Researcher: The target is a phage gp6-like head-tail connector protein from Bacillales.

Target sequence: MDLELLKGFLRIDGSEDDEILAALITSAKNKMLRAGVPEPKDEGSKAQYDIAIMMQVKLEYDPLTGIEIDRLNKAITGTILQLREYGGERDSDIQSSKDIP

Starting nanobody, numbered sequentially along the chain: EVQLVESGGGVVQPGGSLRLSCAASGFTISSFLMYWYRQAAGIERELIARINVVGKTHYVDSVKGRFTISRDNSENTMYLQMNSLRAEDTGLYYCAKLADPLDENGELTIWGQGTLVTVSS

Modelled complex:
């Protein structure tokens, strides 16, 4: 995950919150794992995955209204479902191959 | 299963204090963004406070300086300390968690049942 891409998405200038943002990225990645979406290796799925990470960080970072929270959470859910259908299944196949000696 | 149970509501005079609790089960409260909302009669629920996974808090202007959100990870419980209470703080108070995708039966937000706070003389 490119921190500068995240900061552009959030409209952040400067570096004061870099440690906070890094912690929020880690939290978002753990949420993706719980939803069955490990970090993809192909560039197409990685781009979608990074969008889902950025939206989750936005939920944590920005003081959103209830309407904005609902909209953003719907977008996150839709992206996760797309990733499970395409990238997550591929990563599960890769994971199974790695378990074979 | 994810559950949230609010408690600590009651009747208090203006200027008084109350401490609300939100006991969480089925998840680790410190790993999630958590919210407090309130609902006065005839009004939609209003977001009043939040605490994120790194412990940063945010409050709406109407409660800032009077209300404090905190959590006790050993008890898996979030708190709302309410000081300098006013009649307009009367309402049903809810804690909330955003549902995890696919794990929460399609719901977007997990709510408790609420605890009633009445500020009256």
């Amino acid at each position: 995950m490119d921190l500068e891409l995240l900061k552009g998405f959030l409209r952040i200038d400067g570096s004061e919150d870099d440690e906070i943002l890094a912690a929020l990225i880690t939290s978002a990645k753990n949420k993706m794992l719980r939803a069955g979406v490990p970090e993809p290796k192909d560039e197409g799925s990685k781009a979608q995955y990074d969008i889902a990470i950025m939206m989750q960080v936005k939920l944590e970072y920005d003081p959103l209204t209830g309407i904005e929270i609902d909209r953003l959470n719907k977008a996150i859910t839709g992206t996760i479902l797309q990733l499970r259908e395409y990238g997550g299944e591929r990563d599960s196949d890769i994971q199974s191959s790695k378990d074979i000696p | 299963e994810v559950q949230l149970v609010e408690s600590g509501g009651g009747v208090v005079q203006p200027g008084g204090s109350l401490r609300l609790s939100c006991a969480a089960s089925g998840f680790t409260i410190s790993s999630f963004l958590m919210y407090w909302y309130r609902q006065a009669a005839g009004i939609e629920r209003e977001l009043i406070a939040r605490i994120n996974v790194v412990g940063k808090t945010h409050y709406v202007d109407s409660v800032k300086g009077r209300f404090t959100i905190s959590r006790d990870n050993s008890e898996n419980t979030m708190y709302l300390q309410m000081n300098s209470l006013r009649a307009e703080d009367t309402g049903l108070y809810y804690c909330a968690k955003l549902a995890d995708p696919l794990d929460e039966n399609g719901e977007l937000t997990i709510w408790g049942q609420g605890t009633l706070v009445t500020v009256s003389s």

Modeller: All structures and binding outcomes here are computed predictions, not measurements.

Researcher: What is the net effect on binding of Tyr35→Phe in the binder's CDR1?

Modeller: A large predicted gain, making this the best design so far. Either ring rests against target Ile69, so removing the hydroxyl probably suits that nonpolar spot. Binder Val54 also picks up target Leu24, while binder Leu33 leaves target Glu60.

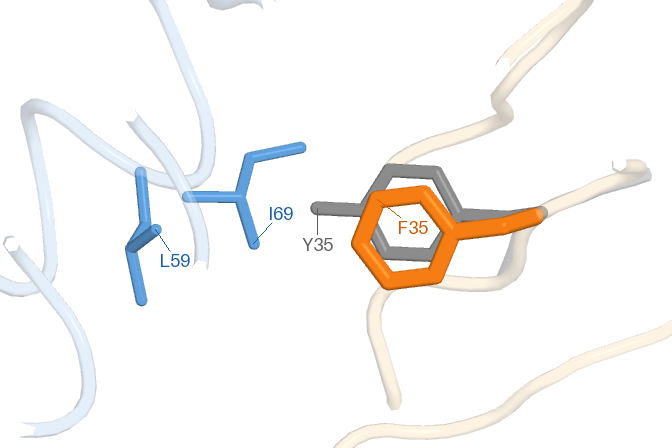
Tyr35→Phe near target Leu59 and Ile69, with the old side chain gray, the new one orange and target residues blue. In every panel, a dashed line is a polar contact in that particular model; only those that persist from model to model count as bonds in the text.

Researcher: With Phe35 kept, how would Val53→Thr in CDR2 change the interaction?

Modeller: It is predicted to weaken it, so valine stays. Both residues touch target Glu60 and hydrogen-bond to it through their backbone, so the contacts don't explain the loss. Their shapes are similar, suggesting that polarity is unwelcome here.

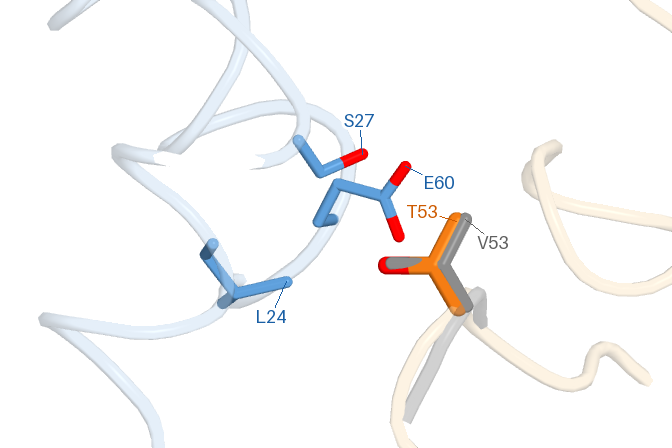
Val53→Thr near target Leu24, Ser27 and Glu60.

Researcher: Would Val53→Asn, together with Leu102→Tyr in CDR3, strengthen the grip?

Modeller: No, the predicted grip is far weaker. Binder Val53 lies against target Glu60, and binder Leu102 against target Ala35 and Arg84, but the variant cannot be placed reliably. Either edit could be responsible, and neither is kept.

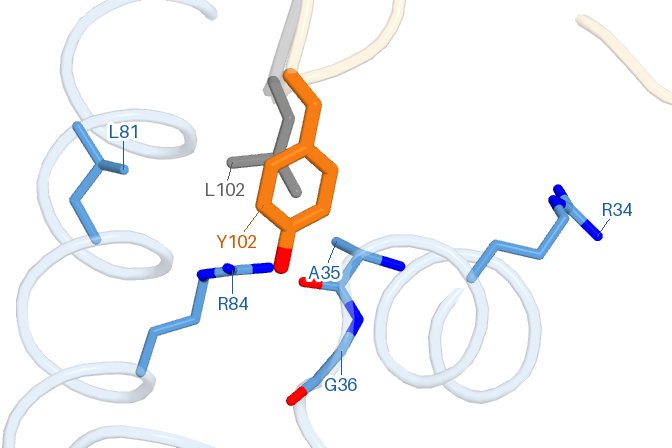
Leu102→Tyr overlaid on the earlier pose, near target Arg34, Ala35, Leu81 and Arg84.

Researcher: Say we put Arg50→Tyr into CDR2. Gain, loss, or no real change?

Modeller: A predicted loss. Arginine hydrogen-bonds to the target backbone at Leu59 and Asp62; tyrosine bonds at Asp62 and Leu64 and touches target Ile69. Binder Leu33 regains target Glu60, and binder Val54 shifts from target Leu24 to Ile20. Arginine's flexible reach and multiple donors may suit this backbone better.

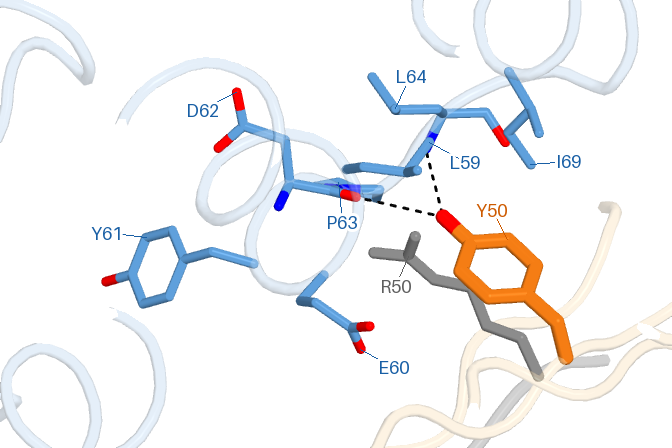
Arg50→Tyr near target Leu59, Asp62, Leu64 and Ile69.

Researcher: Can you tell me whether Arg50→Val improves or worsens binding?

Modeller: It greatly worsens predicted binding, leaving no dependable bound arrangement. Valine's short, nonpolar side chain cannot replace the hydrogen bonds to target Leu59 and Asp62, which plausibly anchor the binder. Arginine stays.

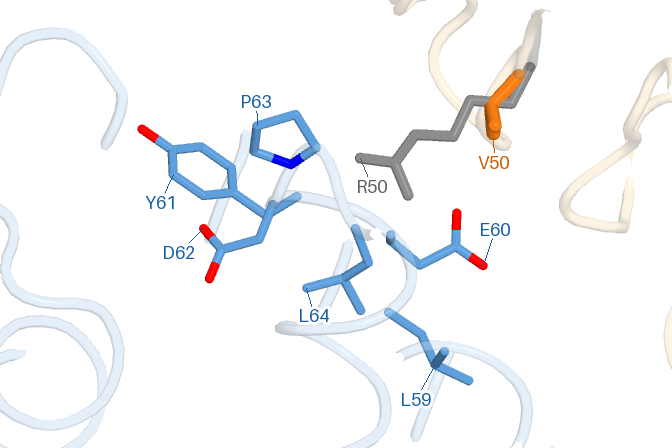
Arg50→Val overlaid on the earlier pose, near target Leu59 through Leu64.

Researcher: What is the net effect of Leu98→Val with Leu102→Phe, both in CDR3?

Modeller: A net loss in modelled binding. Binder Leu98 touches target Leu59, Ile69 and Asn73, whereas valine reaches only Leu59. Phenylalanine keeps target Ala35 and trades Arg84 for Lys31, Met32, Gln56 and Ile80. Elsewhere, hydrogen bonds form to target Lys31 and Asn73, but binder His58 and Pro101 lose target Pro63 and Ile80, respectively. The new contacts apparently fail to compensate, though the edits cannot be judged separately.

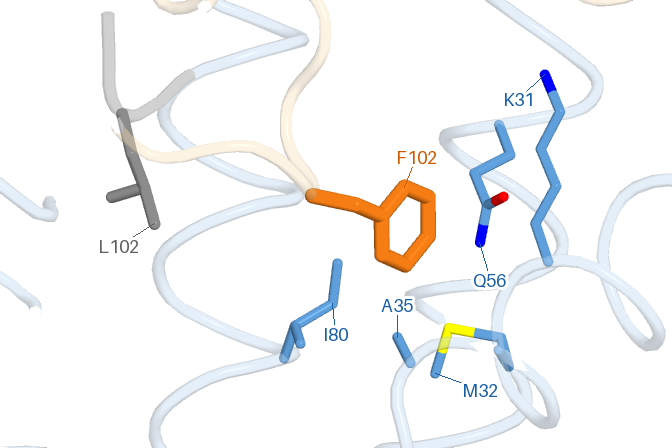
Leu102→Phe with the old binder overlaid on the new pose, near target Lys31, Met32, Ala35, Gln56 and Ile80.

Researcher: How would Leu33→Lys in CDR1 change the interaction?

Modeller: It would weaken it sharply, by prediction, with no trustworthy placement on the target. Binder Leu33 sits against target Leu59, and putting a charge into that hydrophobic contact is probably costly.

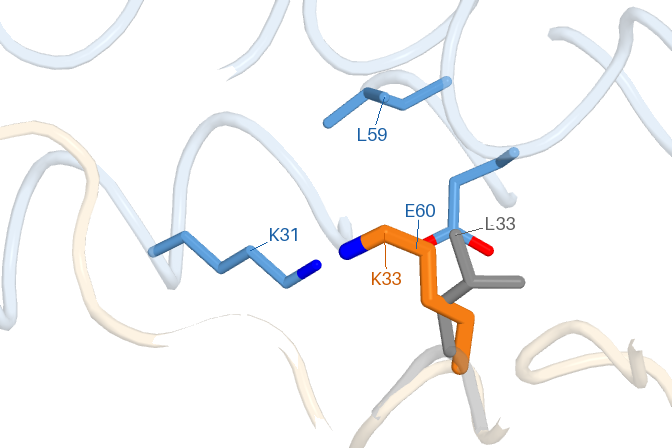
Leu33→Lys overlaid on the earlier pose, near target Lys31, Leu59 and Glu60.

Researcher: Would Val54→Tyr in CDR2 strengthen the grip?

Modeller: No, the computed grip is much weaker. Valine meets target Leu24 on a helix, while the variant's binding position is uncertain. A bulky aromatic ring may not fit there.

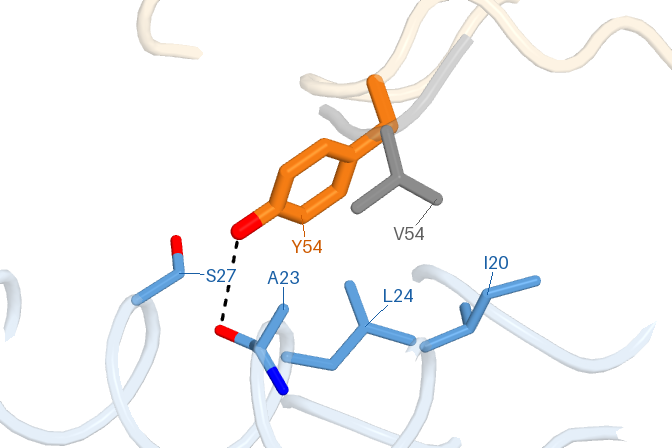
Val54→Tyr near target Ile20, Ala23, Leu24 and Ser27.

Researcher: Say we introduce Pro101→Leu in CDR3. Gain, loss, or no real change?

Modeller: A large predicted gain, and this becomes the best design so far. Proline touches target Thr77 and Ile80; leucine covers Ile80, Leu81 and Arg84. Binder Asp100 gains a salt bridge to target Arg34, and binder Leu33 and Leu108 add target Glu60 and Thr77, respectively, although binder Val54 loses target Leu24. Leucine probably fills this largely hydrophobic helical patch better, and removing proline may let the loop settle.

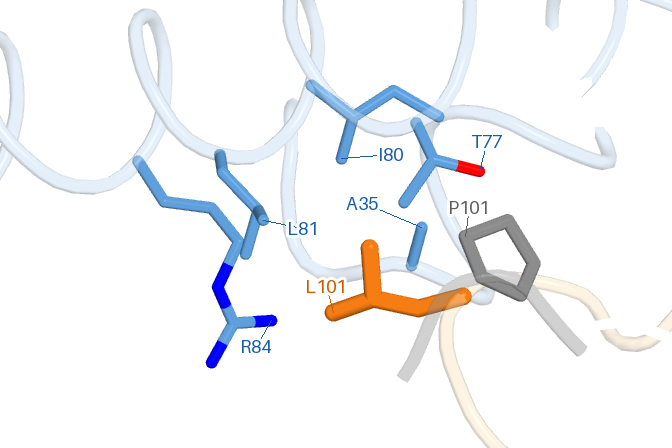
Pro101→Leu near target Thr77, Ile80, Leu81 and Arg84.

Researcher: With Leu101 carried forward, does Lys56→Leu in CDR2 improve or worsen binding?

Modeller: Neither; the prediction looks neutral, so lysine stays. It has no consistent partner, whereas leucine reaches target Ile20 and binder Val54 regains target Leu24. That extra packing seems to add little.

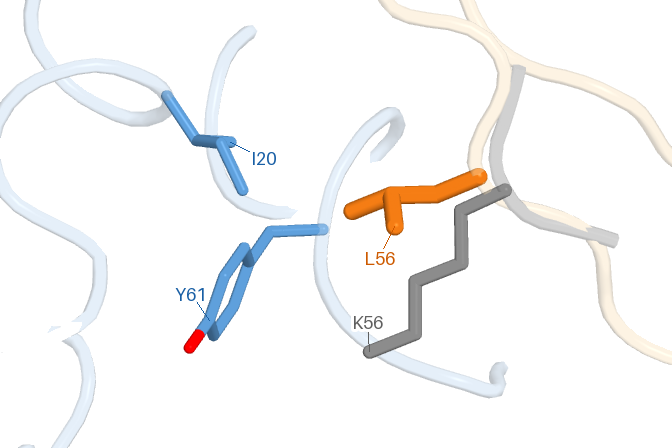
Lys56→Leu near target Ile20 and Tyr61.

Researcher: What is the net effect of Ser31→Asp with Phe32→Tyr in CDR1?

Modeller: A net gain in predicted binding, and both edits join the best design so far. Serine grazes target Ser27, and aspartate also brushes target Arg34. Tyrosine keeps the ring contact with Arg34 and adds a hydrogen bond, while binder Leu33 loses target Glu60. Both a negative charge and a hydroxyl could suit that arginine, so neither edit gets sole credit.

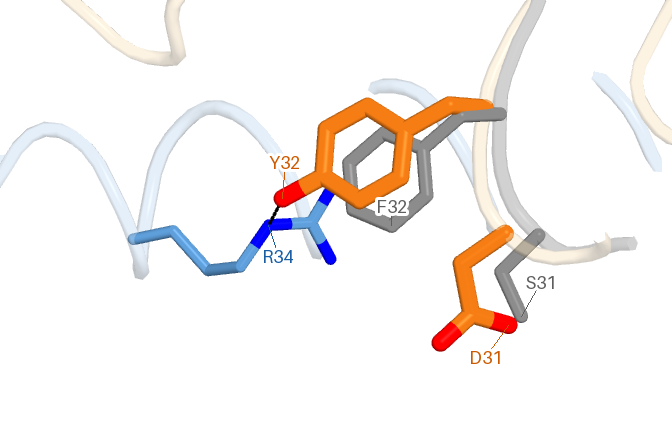
Ser31→Asp and Phe32→Tyr near target Arg34.

Researcher: How would Leu33→Gly, with Leu108→Pro in CDR3, change the interaction?

Modeller: It is expected to weaken it greatly. Glycine gives up target Leu59 and only skims Glu60; proline gives up target Lys74 and Thr77 and hardly reaches Asn73. Binder Leu98 picks up target Leu59, but losing both leucines' packing probably outweighs that. Either edit could also disturb the backbone.

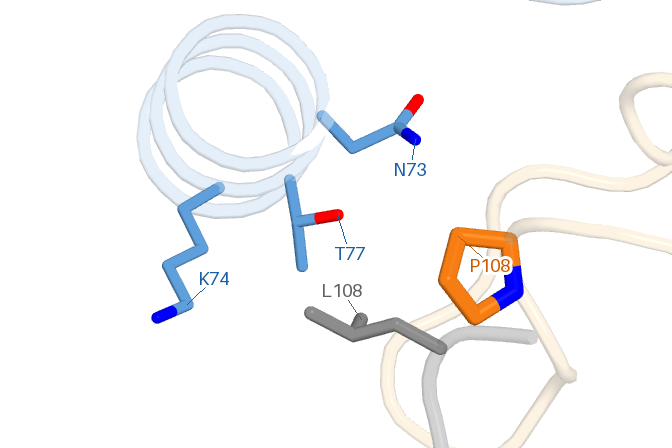
Leu108→Pro near target Asn73, Lys74 and Thr77.

Researcher: Would Ala99→Glu in CDR3 strengthen the grip?

Modeller: No, it weakens the modelled grip. Alanine lightly touches target Lys31, yet glutamate finds no steady partner. Binder Leu101 loses target Ile80 and Leu81, while binder Leu98 and Leu102 gain target Leu59 and Thr77, respectively. The larger, charged residue may shift the loop off its hydrophobic patch.

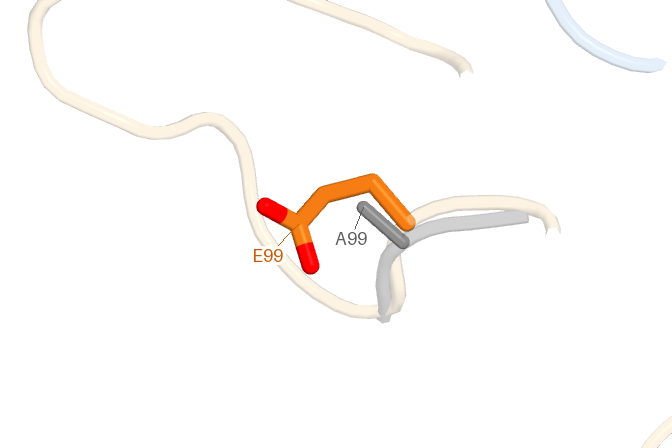
Ala99→Glu, with no target residue close enough to be drawn.

Researcher: Say we make the edit Phe35→Trp. Gain, loss, or no real change?

Modeller: A large predicted loss. Tryptophan still meets target Ile69, but binder Tyr32 loses target Arg34, and binder framework residue Leu47 loses target Gly66. The bigger ring may push the surfaces out of register.

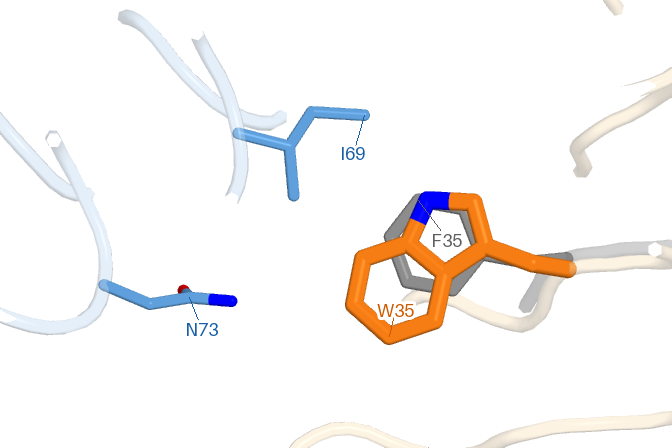
Phe35→Trp near target Ile69 and Asn73.

Researcher: Can you tell me whether Leu33→Val with Leu101→Arg improves or worsens binding?

Modeller: It severely worsens predicted binding, and no reliable complex emerges. Valine may fall short of target Leu59, while arginine would bring positive charge to where leucine meets target Ile80, Leu81 and Arg84. Their separate effects are unknown.

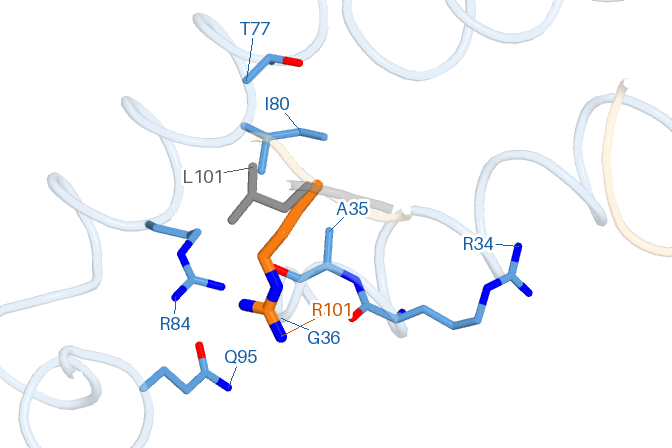
Leu101→Arg overlaid on the earlier pose, near target Arg34, Thr77, Ile80 and Arg84.

Researcher: What is the net effect of Tyr32→Gln?

Modeller: Essentially none is predicted, so tyrosine stays. Glutamine only grazes target Arg34, without tyrosine's packing or hydrogen bond, and binder Arg50 loses contact with target Pro63. Those interactions therefore appear dispensable in this design.

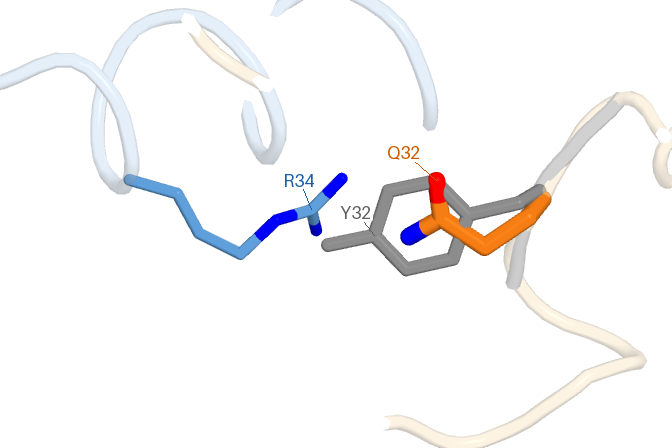
Tyr32→Gln near target Arg34.

Researcher: How would Asp31→Ser in CDR1, with Asp100→Lys in CDR3, change the interaction?

Modeller: It is predicted to weaken it drastically, leaving the binder's placement uncertain. Binder Asp100 forms a salt bridge with target Arg34, and binder Asp31 brushes target Ser27 and Arg34. Removing both acids and adding a positive charge probably turns attraction into repulsion, though neither edit is isolated.

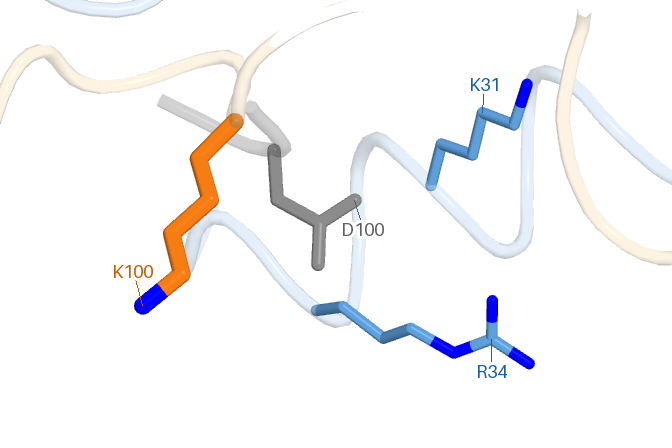
Asp100→Lys near target Lys31 and Arg34.

Researcher: Which design is best overall?

Modeller: The one carrying Ser31→Asp, Phe32→Tyr, Tyr35→Phe and Pro101→Leu. It has a confidently modelled interface and is predicted to bind far better than the start.

Its sequence: EVQLVESGGGVVQPGGSLRLSCAASGFTISDYLMFWYRQAAGIERELIARINVVGKTHYVDSVKGRFTISRDNSENTMYLQMNSLRAEDTGLYYCAKLADLLDENGELTIWGQGTLVTVSS

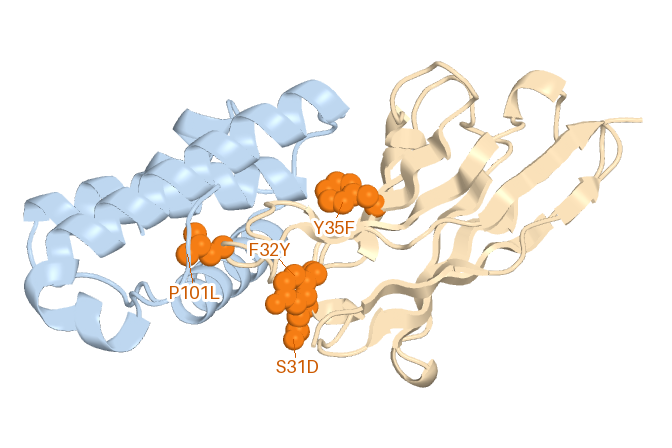
The final complex, with the target pale blue, the binder pale orange and side chains that differ from the start as orange spheres.

Researcher: What does this target want from a binder?

Modeller: The predictions favor well-sized nonpolar side chains, most clearly binder Phe35 against target Ile69 and binder Leu101 against target Ile80, Leu81 and Arg84. They also favor keeping binder Leu33 on target Leu59, and small hydrophobic residues at binder positions 53 and 54, by target Glu60 and Leu24. Support for binder Leu98, Leu102 and Leu108 comes only from paired edits.

Among polar contacts, they favor binder Arg50 bonding to the target backbone at Leu59 and Asp62. Acidic residues at binder positions 31 and 100 seem to suit target Arg34, again judging from paired edits. Binder positions 32 and 56 each tolerate an alternative.

In the binder, the predictions argue against a hydroxyl or larger ring at 35, replacing arginine at 50, polarity at 53, bulk at 54, lysine at 33, glutamate at 99 and, less certainly, positive charge at 100 or 101.